Client: The target is the CPBP family intramembrane glutamic endopeptidase from Leuconostoc lactis, or possibly one domain of it: MMYVFSVLLGGSGNSVLWQSKIYFYAFLPTAIVVGPIYEEVIFRHYIIRGFKLEWVGVIVSSILFSILHTSNDIISYLVYFIEALILYWVYKSSKNIVNSILVHGIMNSLVILCNI

The starting design is a 94-residue minibinder: PSAEEEIMEGLQAAADAFKELIEVDDSDDEAPKIELRLAMRIYKAERDVLKALEKIVDEESEEAKKILSEQKKKLDQMDFFINLAVELVRRREQ

Where does it sit?

Consultant: Its three helices lie against a largely helical, hydrophobic surface. Helix 1 meets target P29, V34, I37 and I101; helix 2 crosses target Y38, V41, I42 and Y46; helix 3 reaches target F27, F43, L68 and F51. All structures and binding effects here are computed predictions, not measurements.

Client: Binder F81, in helix 3, rests against target F43, L64, I67 and L68. With F to E at position 81, how would the binder fare?

Consultant: Likely far worse than the start. E81 keeps only target F43 and L68, and the pose shifts. Putting a carboxylate in a greasy patch, near the negative target E39, is probably costly.

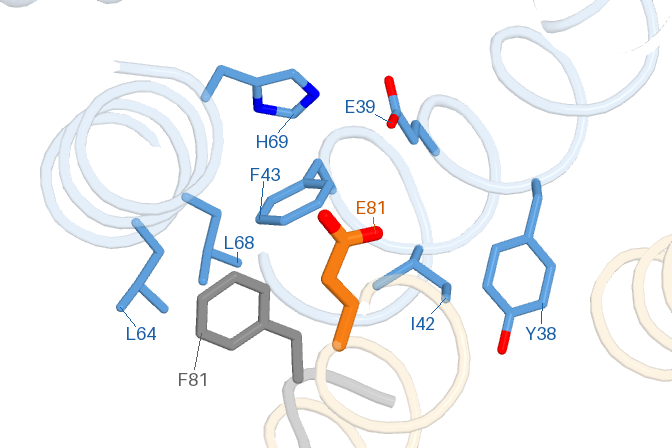
F to E at position 81 near target E39, F43 and L68, with the old side chain gray, the new one orange and target residues blue. Here and below, any dashes link polar atoms that lie close in one sampled model; the text counts only contacts that most of the models share.

Client: Binder I42, in helix 2, touches target I37. Should I to T at position 42 go into affinity maturation?

Consultant: Yes, it is predicted to boost binding and becomes the running best. T42 still touches target I37, so that contact explains little. The smaller side chain may let the helices settle, as binder P32 gains a backbone hydrogen bond to target Y46.

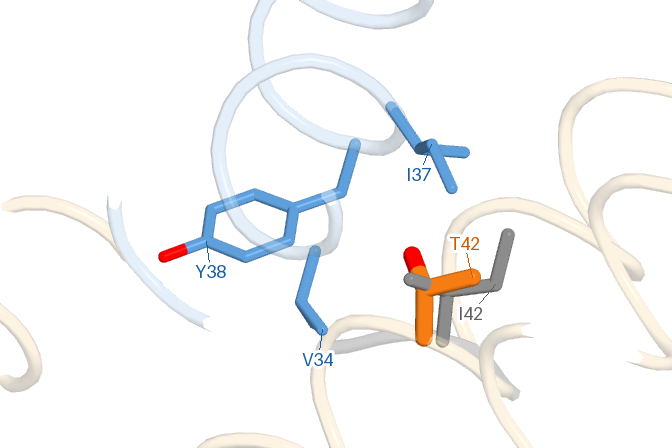
I to T at position 42, beside target V34, I37 and Y38.

Client: Binder R92, in helix 3, lies along target G50, F51 and K52. Would R to W at position 92 improve our hit?

Consultant: No, the prediction is a setback. W92 reaches only target K52. A rigid ring probably cannot follow this stretch as flexible arginine does.

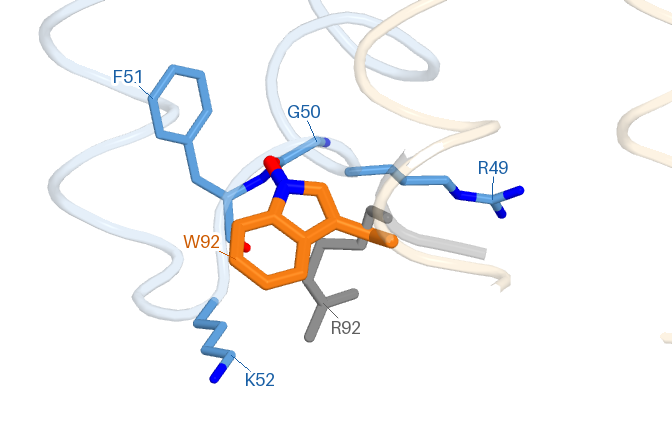
R to W at position 92, beside target G50, F51 and K52.

Client: Binder E93, next door, has no steady target contact. True or false: E to Q at position 93 weakens binding.

Consultant: False; predicted binding barely shifts. Q93 makes no steady contact either, so the charge seems to matter little. We keep E93.

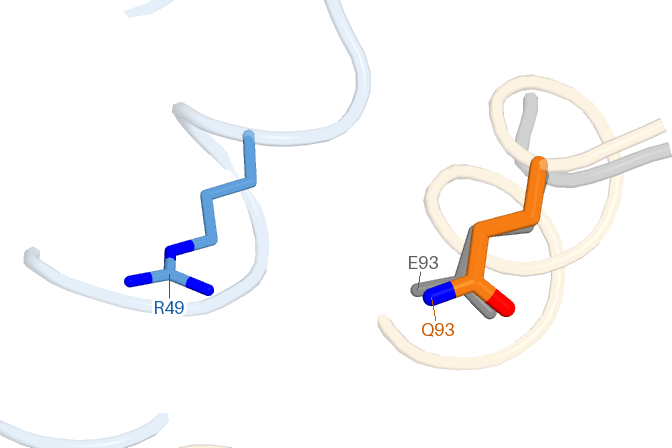
E to Q at position 93, with target R49.

Client: Binder E35, in helix 2, only grazes target V41, H45 and I97. Does E to Y at position 35 weaken the interaction?

Consultant: No, the modelled interaction tightens, and Y35 joins the running best. It sits firmly against those same residues, and binder L21 gains target I101. An aromatic ring probably fills this mostly nonpolar spot better than a carboxylate.

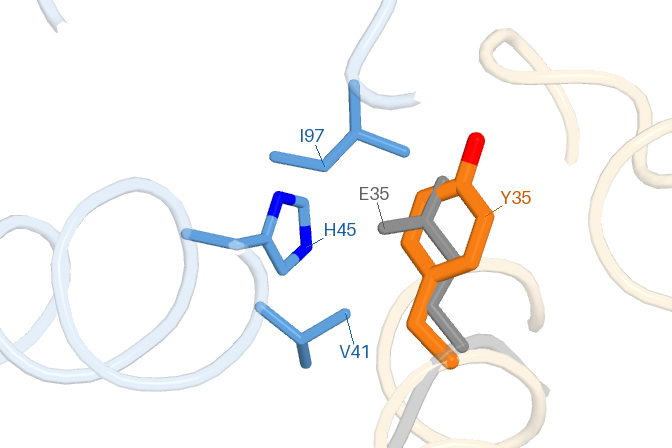
E to Y at position 35, beside target V41, H45 and I97.

Client: With Y35 in place, binder R92 still spans target G50, F51 and K52. Is binding better after R to W at position 92, or not?

Consultant: It is predicted to be worse again. Tryptophan once more holds only target K52, which suggests a local misfit. R92 stays.

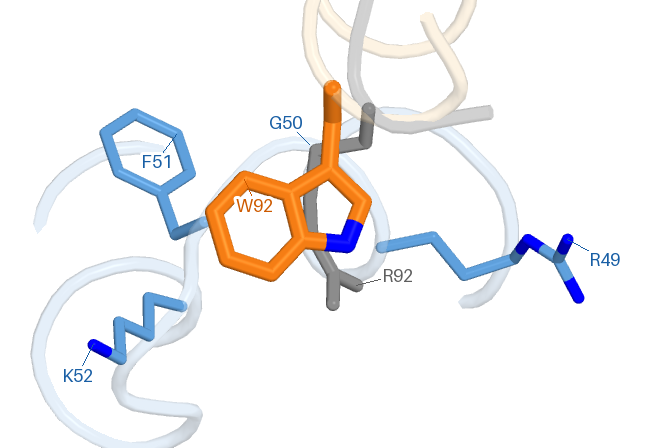
R to W at position 92, shown with target R49, G50, F51 and K52.

Client: Binder E46, in helix 2, touches target T30 and Y38, hydrogen-bonding to the latter. Binder I67, in helix 3, contacts target V4, V7, L8 and F27. How would E to D at position 46 plus I to A at position 67 compare with the running best?

Consultant: Likely better, so both carry forward. D46 keeps the hydrogen bond and trades target T30 for V34, while A67 touches only target L8. Binder E63 and K66 gain target G11 and Y3, respectively. Shorter side chains may allow a closer approach, but neither mutation can be credited alone.

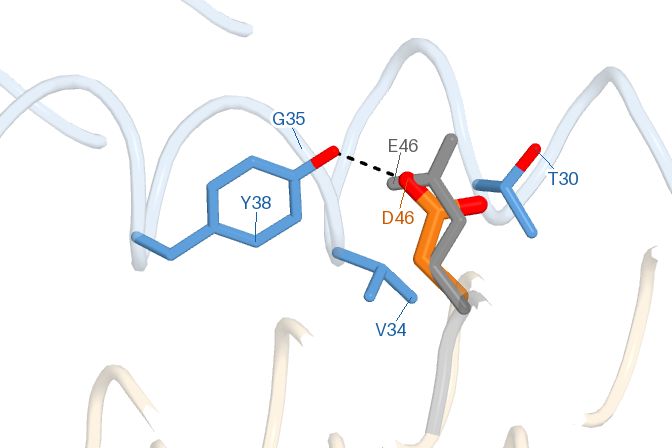
E to D at position 46, beside target T30, V34 and Y38.

Client: In helix 2, binder P32 leans on target Y46 and makes that backbone hydrogen bond, while binder Y43 touches target Y38. Should we take P to V at position 32 with Y to L at position 43?

Consultant: No, the pair is predicted to undermine binding severely. Both new residues keep those partners, though binder F18 loses target I101. Proline's rigidity or tyrosine's broad ring may matter, but the contacts leave so large a drop unexplained.

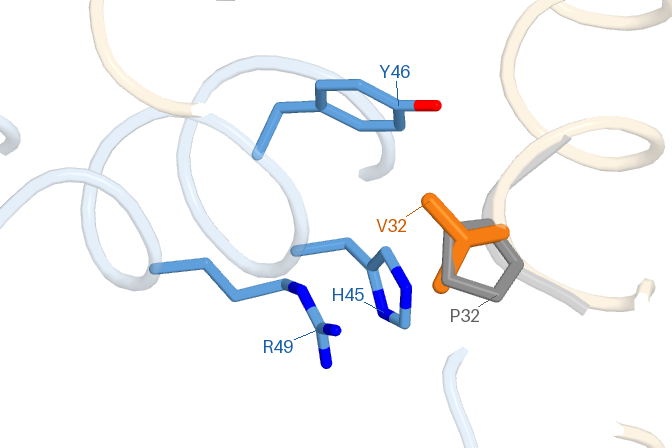
P to V at position 32, beside target H45, Y46 and R49.

Client: Binder L36, in helix 2, rests on target Y46. Would swapping in L to M at position 36 improve the running best?

Consultant: No, it is predicted to be a lateral change. M36 keeps target Y46 and adds target I42. Methionine seems an equivalent hydrophobic filler, and we keep leucine.

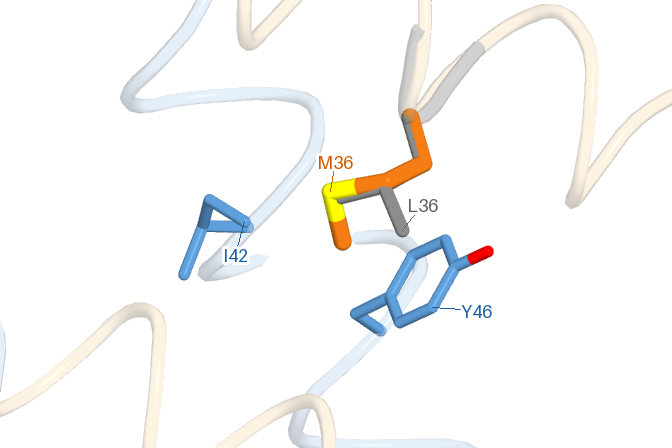
L to M at position 36, beside target I42 and Y46.

Client: Binder L21, in helix 1, contacts target I97 and I101. True or false: L to N at position 21 makes a weaker binder.

Consultant: True, according to the prediction. N21 has no steady target contact. A small polar amide is probably a poor partner for those isoleucines.

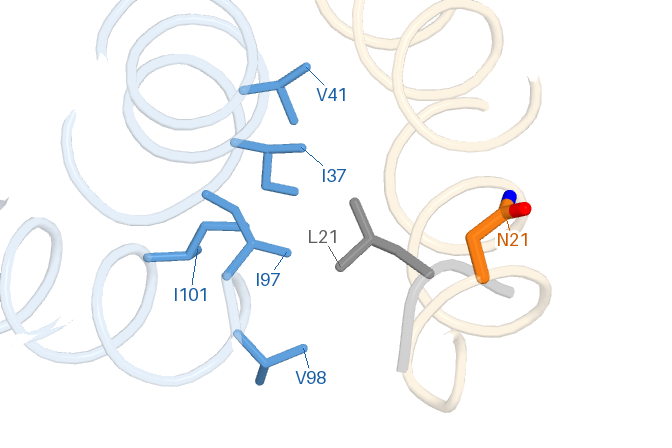
L to N at position 21, near target I97, V98 and I101.

Client: Binder K33, in helix 2, just brushes target Y46, and binder L68, in helix 3, sits against target Y23 and F27. Does K to N at position 33 with L to V at position 68 weaken the interaction?

Consultant: Yes, the modelled interaction weakens. Both keep their partners, but binder P32 no longer lies against target Y46. Asparagine and valine each favor helices less than the residues they replace, so either could be responsible.

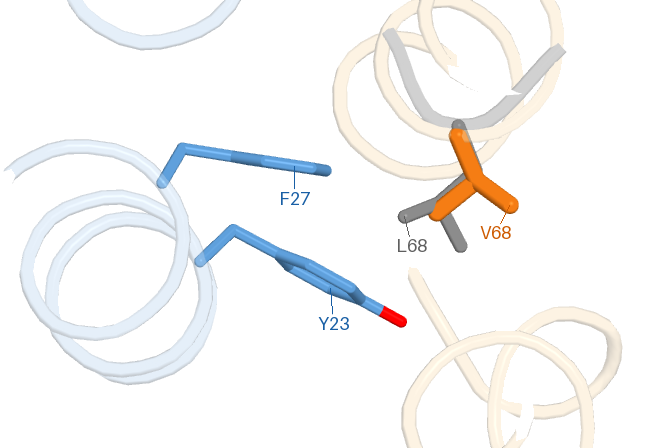
L to V at position 68, beside target Y23 and F27.

Client: Back to binder L36, on target Y46. Is binding better after L to V at position 36, or not?

Consultant: It is expected to be worse. V36 still touches target Y46, but binder P32 loses both its packing and its hydrogen bond there. Valine may be too short to support the arrangement that leucine and methionine allow.

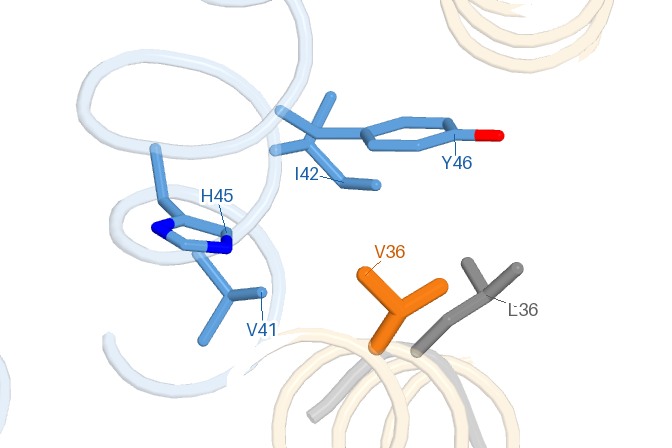
L to V at position 36, near target I42, H45 and Y46.

Client: Binder L11, in helix 1, touches target P29, and binder D58, in a loop, skims target Y23. How would L to A at position 11 plus D to E at position 58 fare?

Consultant: Likely on par with the running best, which stands. Neither new residue has a steady contact. Helix 1 loses some contacts but gains target V33 through binder F18, and such rearrangement may compensate.

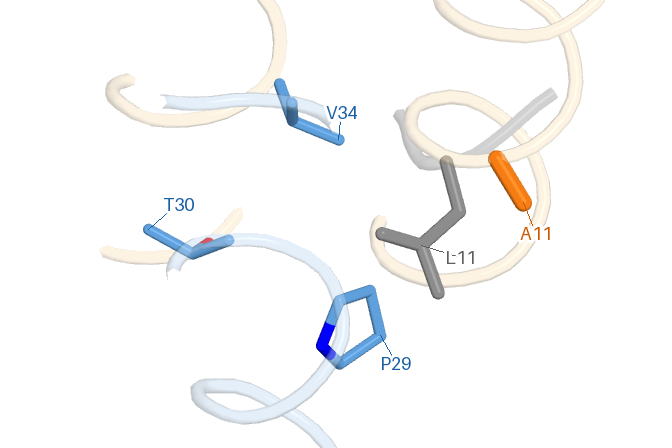
L to A at position 11, near target P29, T30 and V34.

Client: Binder I22, in helix 1, meets target V98, and binder T42 meets target I37. Should we adopt I to L at position 22 with T to Q at position 42?

Consultant: That is optional; predicted binding seems unaffected, so we leave them out. L22 keeps target V98, and Q42 touches target V34 as well as I37. Position 42 may suit neutral polar residues rather than simply small ones, though the pairing blurs that inference.

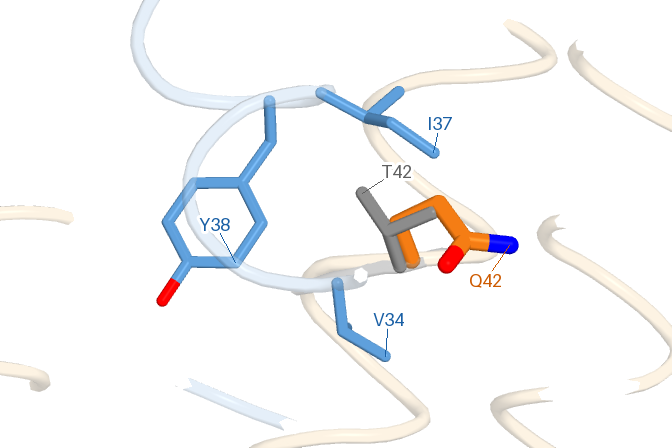
T to Q at position 42, beside target V34, I37 and Y38.

Client: Binder E93 now has a faint contact with target R49. Would E to K at position 93 improve our hit?

Consultant: No, the prediction is a sideways move. K93 has no steady contact. As with glutamine, charge seems unimportant at this fringe position, and E93 remains.

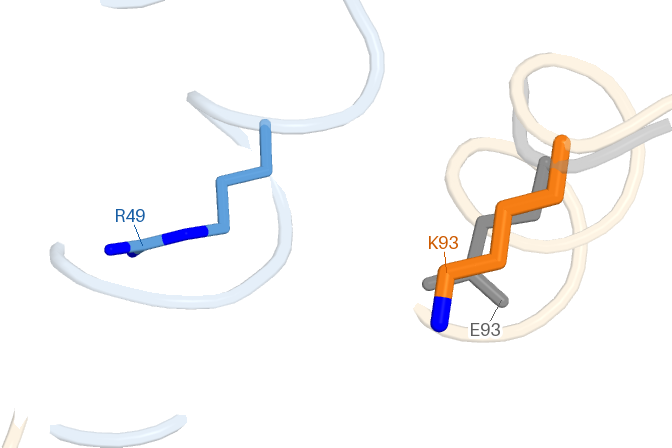
E to K at position 93, with target R49.

Client: Binder L36 and Y43 touch target Y46 and Y38, respectively. True or false: L to W at position 36 with Y to L at position 43 weakens binding.

Consultant: True, it is predicted to be weaker. W36 contacts target I42 and Y46, and L43 keeps target Y38, but binder P32 loses its packing on target Y46. Tryptophan may crowd that spot. Leucine at 43 appears in both this pair and an earlier weaker one, but never alone, so its role is uncertain.

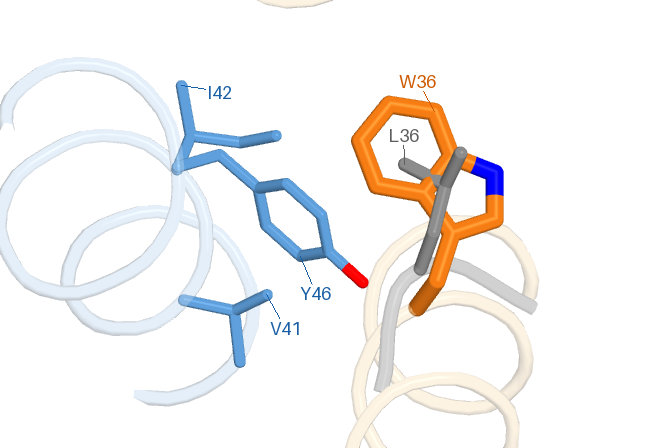
L to W at position 36, near target V41, I42 and Y46.

Client: Which design comes out best overall?

Consultant: The one from round 7, with E to Y at position 35, I to T at position 42, E to D at position 46 and I to A at position 67. It is predicted to bind far better than the start, with a confidently modelled interface.

Its sequence is: PSAEEEIMEGLQAAADAFKELIEVDDSDDEAPKIYLRLAMRTYKADRDVLKALEKIVDEESEEAKKALSEQKKKLDQMDFFINLAVELVRRREQ

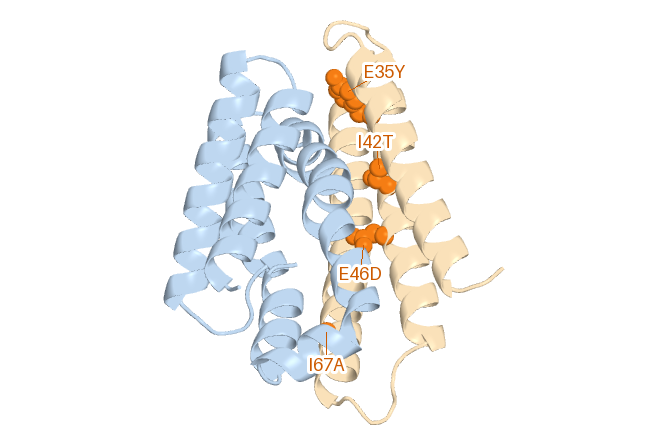
The final complex, with the target pale blue, the binder pale orange and the side chains that differ from the start as orange spheres.

Client: What does this target want from a binder?

Consultant: The predictions favor hydrophobic side chains on its greasy patches: binder F81 against target F43 and L68, binder L21 against target I97 and I101, and binder Y35 against target V41, H45 and I97. At target Y46, they favor leucine or methionine at binder position 36, with binder P32 alongside.

They also favor threonine over isoleucine at binder position 42, flexible R92 along target G50 to K52, and the pairing of binder D46, hydrogen-bonded to target Y38, with a small A67. Binder position 93 tolerates either charge.

They disfavor glutamate at binder position 81, asparagine at 21, valine at 36 and tryptophan at 92. Binder P32, K33, Y43 and L68 are safest kept, though the evidence comes only from paired mutations.